How can a small helical protein grip a surface where greasy side chains, charged groups and polar backbone lie side by side? Covering hydrocarbon is generally favorable, but a polar group stripped of water needs a new partner. This site on the Costars family protein ABRACL, from Boreoeutheria, poses that problem to an 87-residue minibinder.

Target sequence: MNVDHEVKLLVEEIHRLGSKNADGKLSVKFGVLFQDDKCANLFEALVGTLKAAKRRKIITYSGELLLQGVHDDVDIILLQD

Starting binder: SLSDLELASILANIVIYILLNGPETKETFEEVVGILEKAAEEFVNDPILNIAVKQLIRESRGIGWKSFDLFRDFTIEYLEKLKKEVQ

Structure prediction before any mutation:
């Protein structure tokens, strides 16, 4: 997996699928990313890519676990363009 | 008798031990994934927990053994959080 490349693609997909939240930051729900057909083809490991991006402070989200069907409503918030 | 939660916790601790103490090799990767696959097939009856383990397997195979640091860190944090979320 090319982590640097997938993190770059993740930022692009957050711009495509996201909307500004109450704080004016670009945000998208985890379930929206997970269920999106383009994201399914782009990412070898979506949750692993999200974790890598969070560690790099490019995005943030609450908690440490993004489980489909349970955490679909968790907001993925873009911190850096 | 052990509950699904108790057995899943034991298996999670075994996986974490292997990842923290084992070599960063394809063989270690396949051993860990194999344990998770067996857990999903034989031991985990709770539907949510079964989905969680299957998701971990898919993510681990997508990361691959060549990104071993990410695989290890992801798997350990995933399993630790899973133990907390299903309590």
């Amino acid at each position: 997996m090319n982590v640097d490349h997938e993190v770059k693609l993740l930022v692009e997909e957050i711009h495509r699928l996201g909307s500004k939240n109450a704080d004016g930051k670009l945000s998208v729900k985890f379930g929206v990313l997970f269920q999106d057909d383009k994201c399914a083809n782009l990412f070898e490991a979506l949750v692993g890519t999200l974790k890598a991006a969070k560690r790099r402070k490019i995005i943030t989200y609450s908690g440490e676990l993004l489980l489909q069907g349970v955490h679909d409503d968790v907001d993925i918030i873009l911190l850096q363009d | 008798s052990l509950s699904d939660l108790e057995l899943a916790s034991i298996l999670a601790n075994i996986v974490i031990y292997i990842l923290l103490n084992g070599p960063e090799t394809k063989e270690t990767f396949e051993e860990v994934v194999g344990i998770l696959e067996k857990a999903a097939e034989e031991f985990v009856n709770d539907p949510i927990l079964n989905i969680a383990v299957k998701q971990l397997i898919r993510e681990s195979r997508g990361i691959g053994w060549k990104s071993f640091d990410l695989f290890r860190d992801f798997t350990i944090e995933y399993l630790e959080k899973l133990k907390k979320e299903v309590q």

All structures and binding outcomes here are computed predictions, not measurements. Each variant makes one substitution in the baseline, the best binder so far, and is compared with it.

## Variant 1: E59A

Should E59A go into the affinity-maturation round?

Prediction: No; it seems to undermine binding. E59, on binder helix 3, rests against target A45 and V47 and hydrogen-bonds to the backbone of V47 and G48. Alanine's side chain cannot make those bonds, a likely cause, though the variant has no reliable modeled pose.

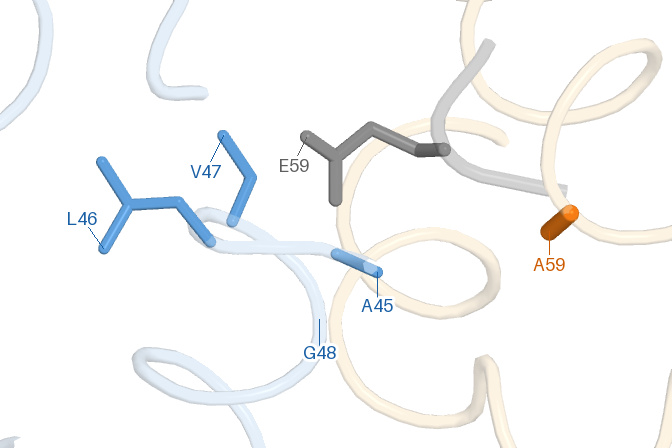
E59A laid onto the baseline's pose near target A45 to G48, with the old side chain gray, the new one orange and target residues blue. These views use one predicted model apiece and draw its polar contacts as dashes; the text follows the consensus of the predictions, so the two can differ.

## Variant 2: E59R

Does E59R help or hurt?

Prediction: It hurts. Glutamate meets the start of a target helix, where backbone NH groups typically welcome an acceptor. Arginine, a positively charged donor, probably suits them poorly, but its contacts remain uncertain.

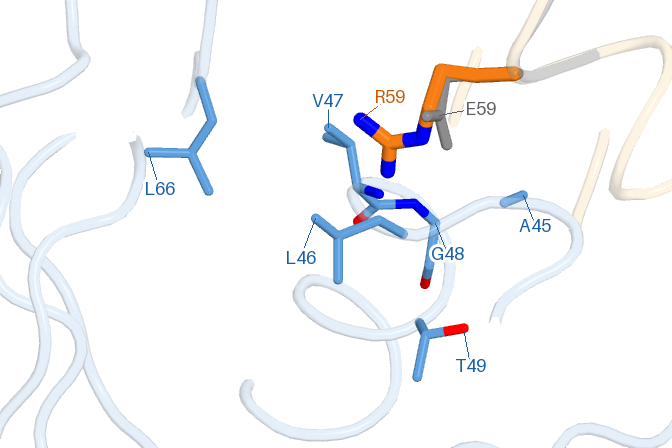
E59R laid onto the baseline's pose beside target A45 to T49 and L66.

## Variant 3: Q55V

Is binding stronger or weaker with Q55V?

Prediction: Weaker. Q55, on binder helix 3, lies against target L67 and hydrogen-bonds to the backbone of L66 and Q68. The variant cannot be placed with confidence; losing the amide that makes those bonds is a plausible cost.

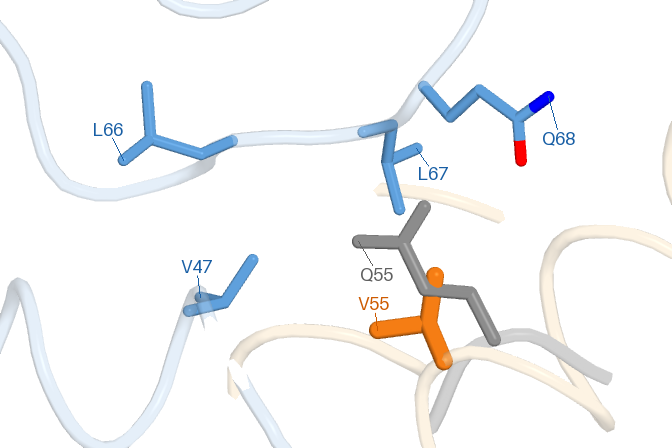
Q55V with target V47, L66, L67 and Q68.

## Variant 4: A12L

Should A12L be carried forward?

Prediction: Optional; binding seems unaffected. Neither alanine nor leucine at this helix 1 position keeps steady contact with the target, so the added bulk appears to have nothing to grip. The baseline keeps alanine.

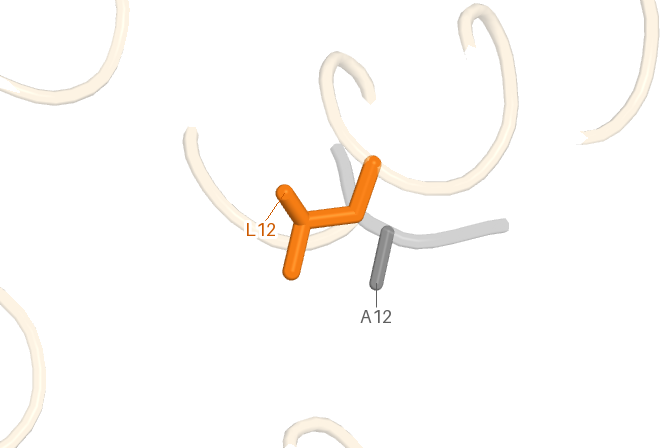
A12L, with no target residue close enough to draw.

## Variant 5: K81D

Does K81D help or hurt?

Prediction: It helps greatly. K81, on binder helix 4, lies against target E64 and L65. Aspartate keeps those contacts and adds a salt bridge to target K51, which seems to outweigh the like charge of nearby E64.

Elsewhere, binder E59 gains a hydrogen bond to the target's L46 backbone, and binder I63 and L70 settle against target M1, while binder D73 loses its salt bridge to target R55. K81D joins the baseline.

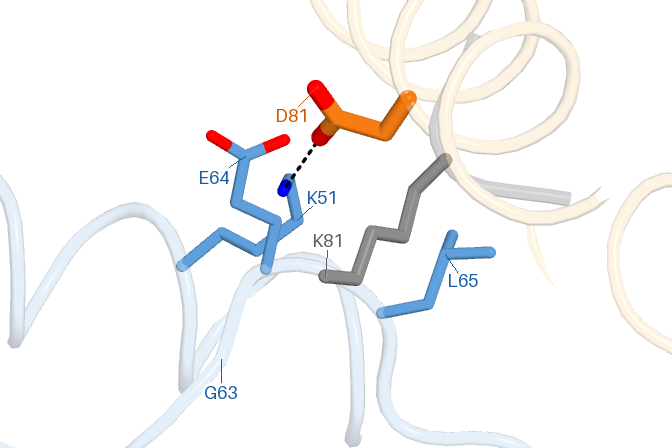
K81D with target K51, G63, E64 and L65.

## Variant 6: Q55Y

Which word fits binding with Q55Y, stronger or weaker?

Prediction: Much weaker. No trustworthy pose emerges. Tyrosine can hydrogen-bond, but its bulky ring probably cannot reproduce glutamine's fit to the backbone of target L66 and Q68, a role valine also seems unable to fill.

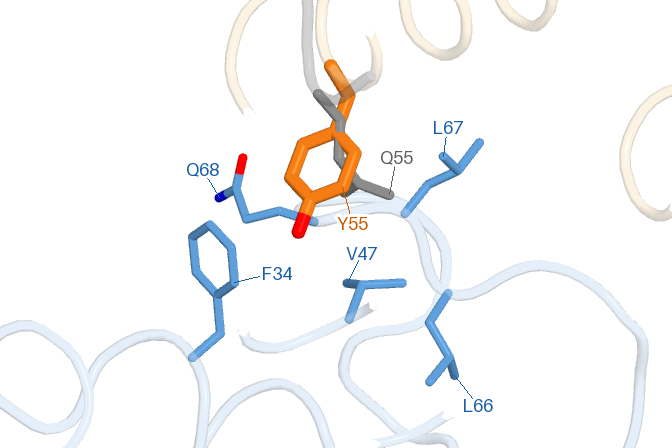
Q55Y with target F34, V47 and L66 to Q68.

## Variant 7: E59W

Does E59W belong in the affinity-maturation round?

Prediction: No; it seems to undermine binding severely. Tryptophan still touches target A45 and V47 but gives up the backbone hydrogen bonds to L46, V47 and G48. Binder I63 and S67 also lose their hydrogen bonds to target M1. Bulk appears no substitute for polar pairing.

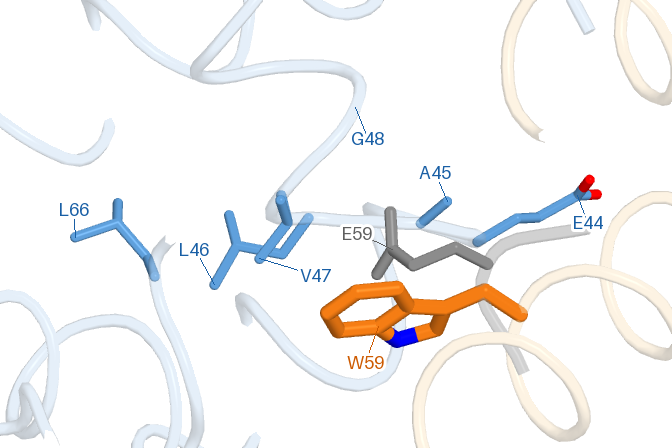
E59W with target E44 to G48 and L66.

## Variant 8: L82I

Does L82I help or hurt?

Prediction: It hurts. Both leucine and isoleucine at this helix 4 position touch target L65, so the contacts do not explain the difference.

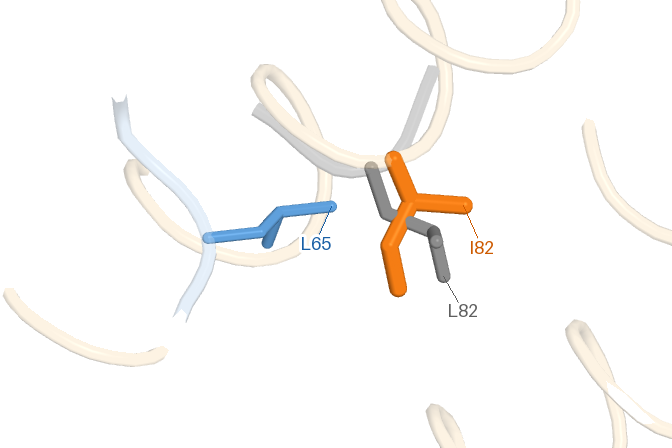
L82I beside target L65.

## Variant 9: I51F

Stronger or weaker: how does the I51F variant bind?

Prediction: Far weaker. I51, on binder helix 3, only grazes target Q68, whereas phenylalanine presses against L67 and Q68. Meanwhile, binder E77 loses its packing against target K51. The ring may shift the binder's seating, though the contacts do not clearly account for so large a drop.

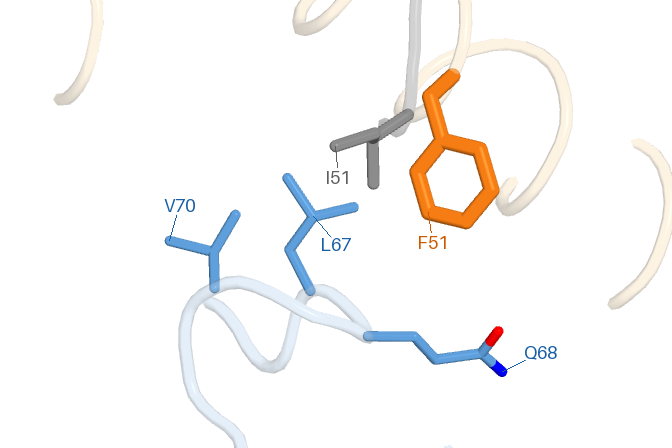
I51F with target L67, Q68 and V70.

## Variant 10: E59I

Should E59I be taken forward?

Prediction: No; it seems to weaken binding sharply. Of glutamate's contacts, isoleucine retains only target A45, and its hydrocarbon side chain cannot bond to the backbone. Binder I63 and S67 also let go of target M1. New packing of binder I51 on target V70 and binder K84 on target E64 apparently cannot compensate.

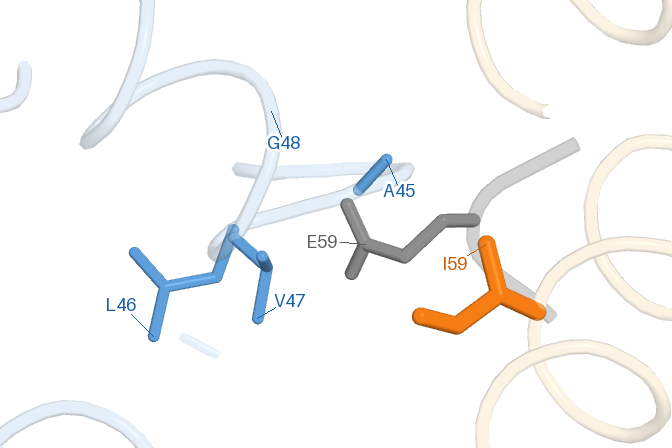
E59I with target A45 to G48.

## Variant 11: F74L

Does F74L help or hurt?

Prediction: It hurts badly. F74, on binder helix 4, covers target V47, G48 and K51; leucine no longer reaches V47. Other contacts disappear too, including binder L82 against target L65. Because glycine has no side chain, a broad ring may fit over this stretch especially well.

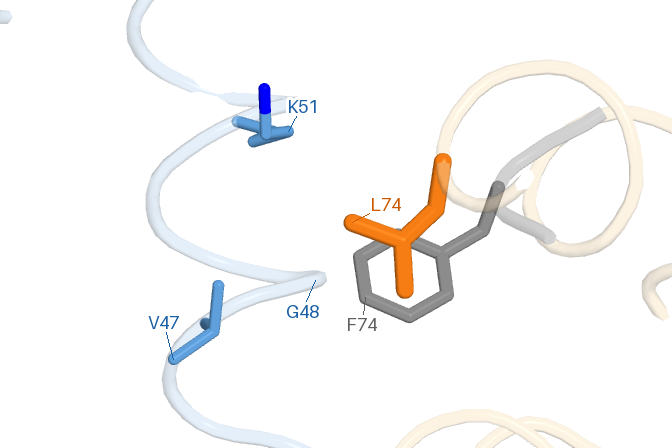
F74L with target V47, G48 and K51.

## Variant 12: L70F

Is binding stronger or weaker with L70F?

Prediction: Stronger. L70, on binder helix 4, touches only target M1. Phenylalanine keeps that contact and extends to V3, G48 and A52, probably burying nonpolar target surface that leucine leaves uncovered. L70F joins K81D in the baseline.

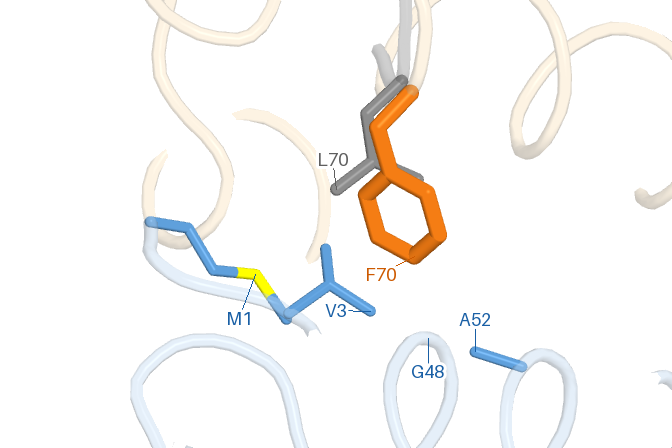
L70F with target M1, V3, G48 and A52.

## Variant 13: D46H

Should D46H go into the affinity-maturation round?

Prediction: Yes; it seems to boost binding. Neither residue at this binder loop position touches the target steadily, and binder I48 loses contact with target V70, leaving the gain unexplained. D46H enters the baseline.

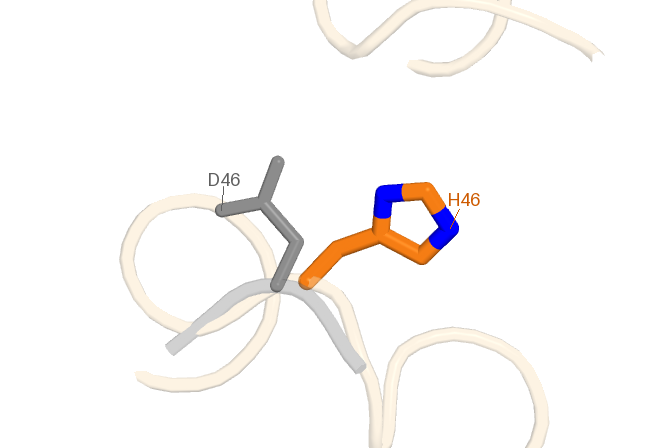
D46H, with no target residue near enough to show.

## Variant 14: D81P

Does D81P help or hurt?

Prediction: It hurts. Proline stays against target E64 and L65 but forfeits the salt bridge to K51, and it may also strain binder helix 4. Removing the like charge near target E64 and bringing binder Y78 onto target L67 seem insufficient to offset this.

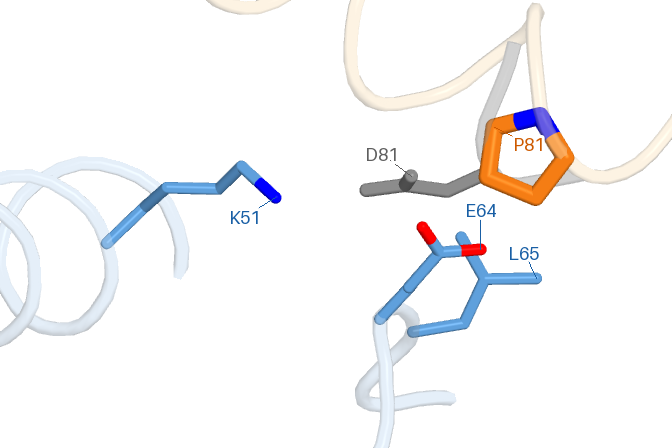
D81P with target K51, E64 and L65.

## Variant 15: E59Y

Which describes binding with E59Y, stronger or weaker?

Prediction: Much weaker. Tyrosine keeps contact with target A45 and V47 and finds a hydrogen bond to Q68, but abandons the backbone of L46, V47 and G48. Binder I63 also parts from target M1 and A45. Where a hydrogen bond lands seems to matter more than simply having one.

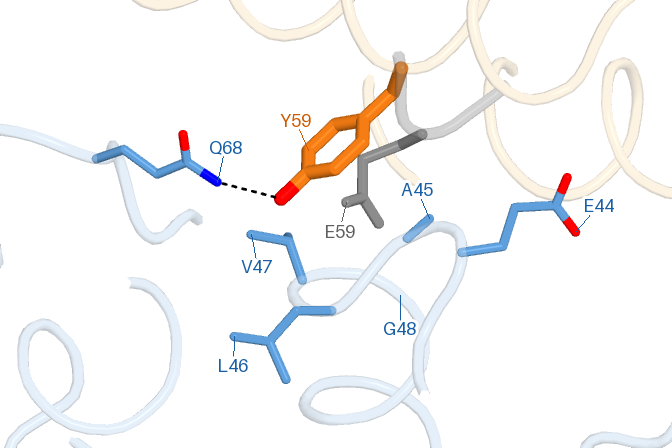
E59Y with target E44 to G48 and Q68.

## Variant 16: E59F

Is E59F worth carrying forward?

Prediction: No; it seems to erode binding severely. Phenylalanine adds target F34 to the contacts with A45 and V47, yet makes none of glutamate's hydrogen bonds. Binder F70 also slips off target G48 and A52. Again, packing appears unable to replace the carboxylate.

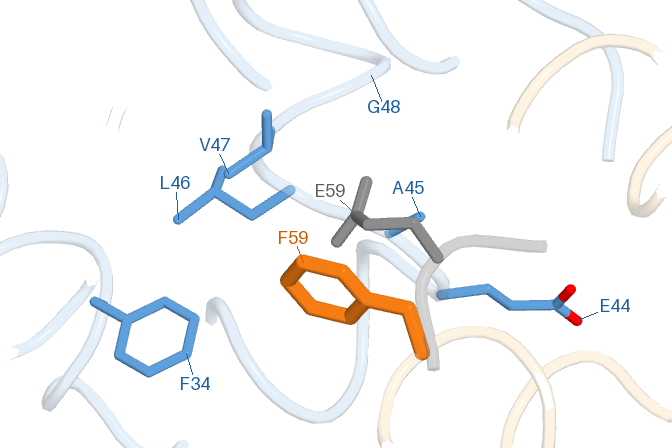
E59F with target F34 and E44 to G48.

## Variant 17: E77W

Does E77W help or hurt?

Prediction: Neither. E77, on binder helix 4, forms salt bridges with target K51 and R55 but sits near the negative E64. Tryptophan instead lies against K51 and R55, while binder E59 loses its bond to target L46. New packing and reduced repulsion may balance the losses. The baseline keeps glutamate.

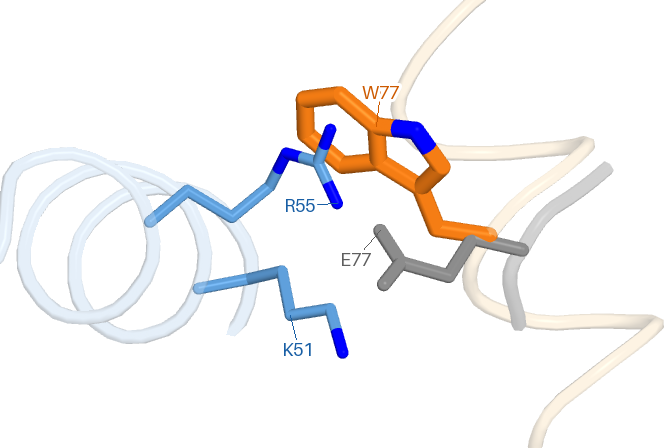
E77W with target K51 and R55.

## Variant 18: E59S

Is binding stronger or weaker with E59S?

Prediction: Far weaker. Serine merely brushes target A45 and, though polar, seems too short to reach the backbone that glutamate engages. Binder I63 loses its hydrogen bond to target M1, and binder F74 its contact with target K51.

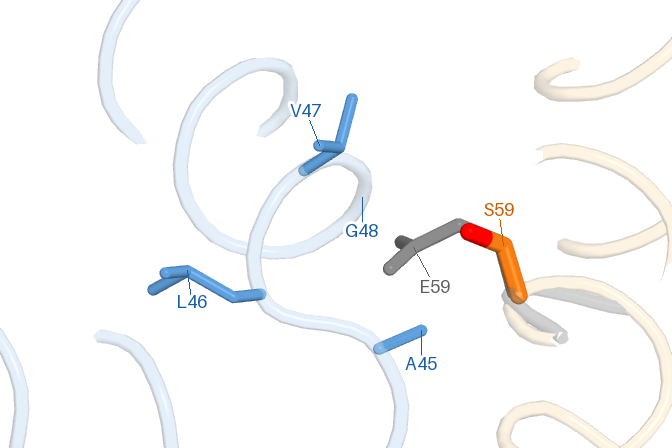
E59S with target A45 to G48.

## The resulting design

The best design carries D46H, L70F and K81D. It is predicted to bind far better than the starting binder, with a confidently modeled interface.

Final sequence: SLSDLELASILANIVIYILLNGPETKETFEEVVGILEKAAEEFVNHPILNIAVKQLIRESRGIGWKSFDFFRDFTIEYLEDLKKEVQ

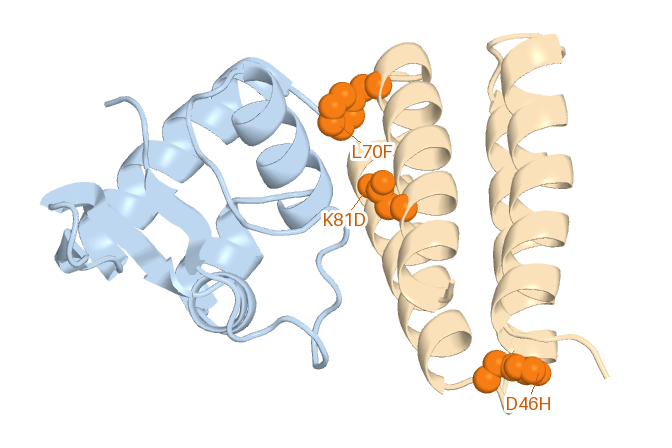
The whole final complex, with the target pale blue, the binder pale orange and the side chains of D46H, L70F and K81D as orange spheres.

## What does this target want from a binder?

The predictions favor precise polar partners for the target's backbone, supplied by binder helix 3: glutamate at 59 for target L46, V47 and G48, and glutamine at 55 for target L66 and Q68. Every replacement tried at either position fares worse.

On binder helix 4, they favor phenylalanines at 70 and 74 over the surface around target G48, aspartate at 81 paired with target K51, and leucine at 82 against target L65. Binder position 77 accepts glutamate or tryptophan, and histidine is favored at binder position 46 for no evident reason.

The predictions argue against phenylalanine at binder position 51, leucine at 74, lysine or proline at 81 and isoleucine at 82. Most consistently, they disfavor trading hydrogen bonds to the target's backbone for hydrophobic bulk.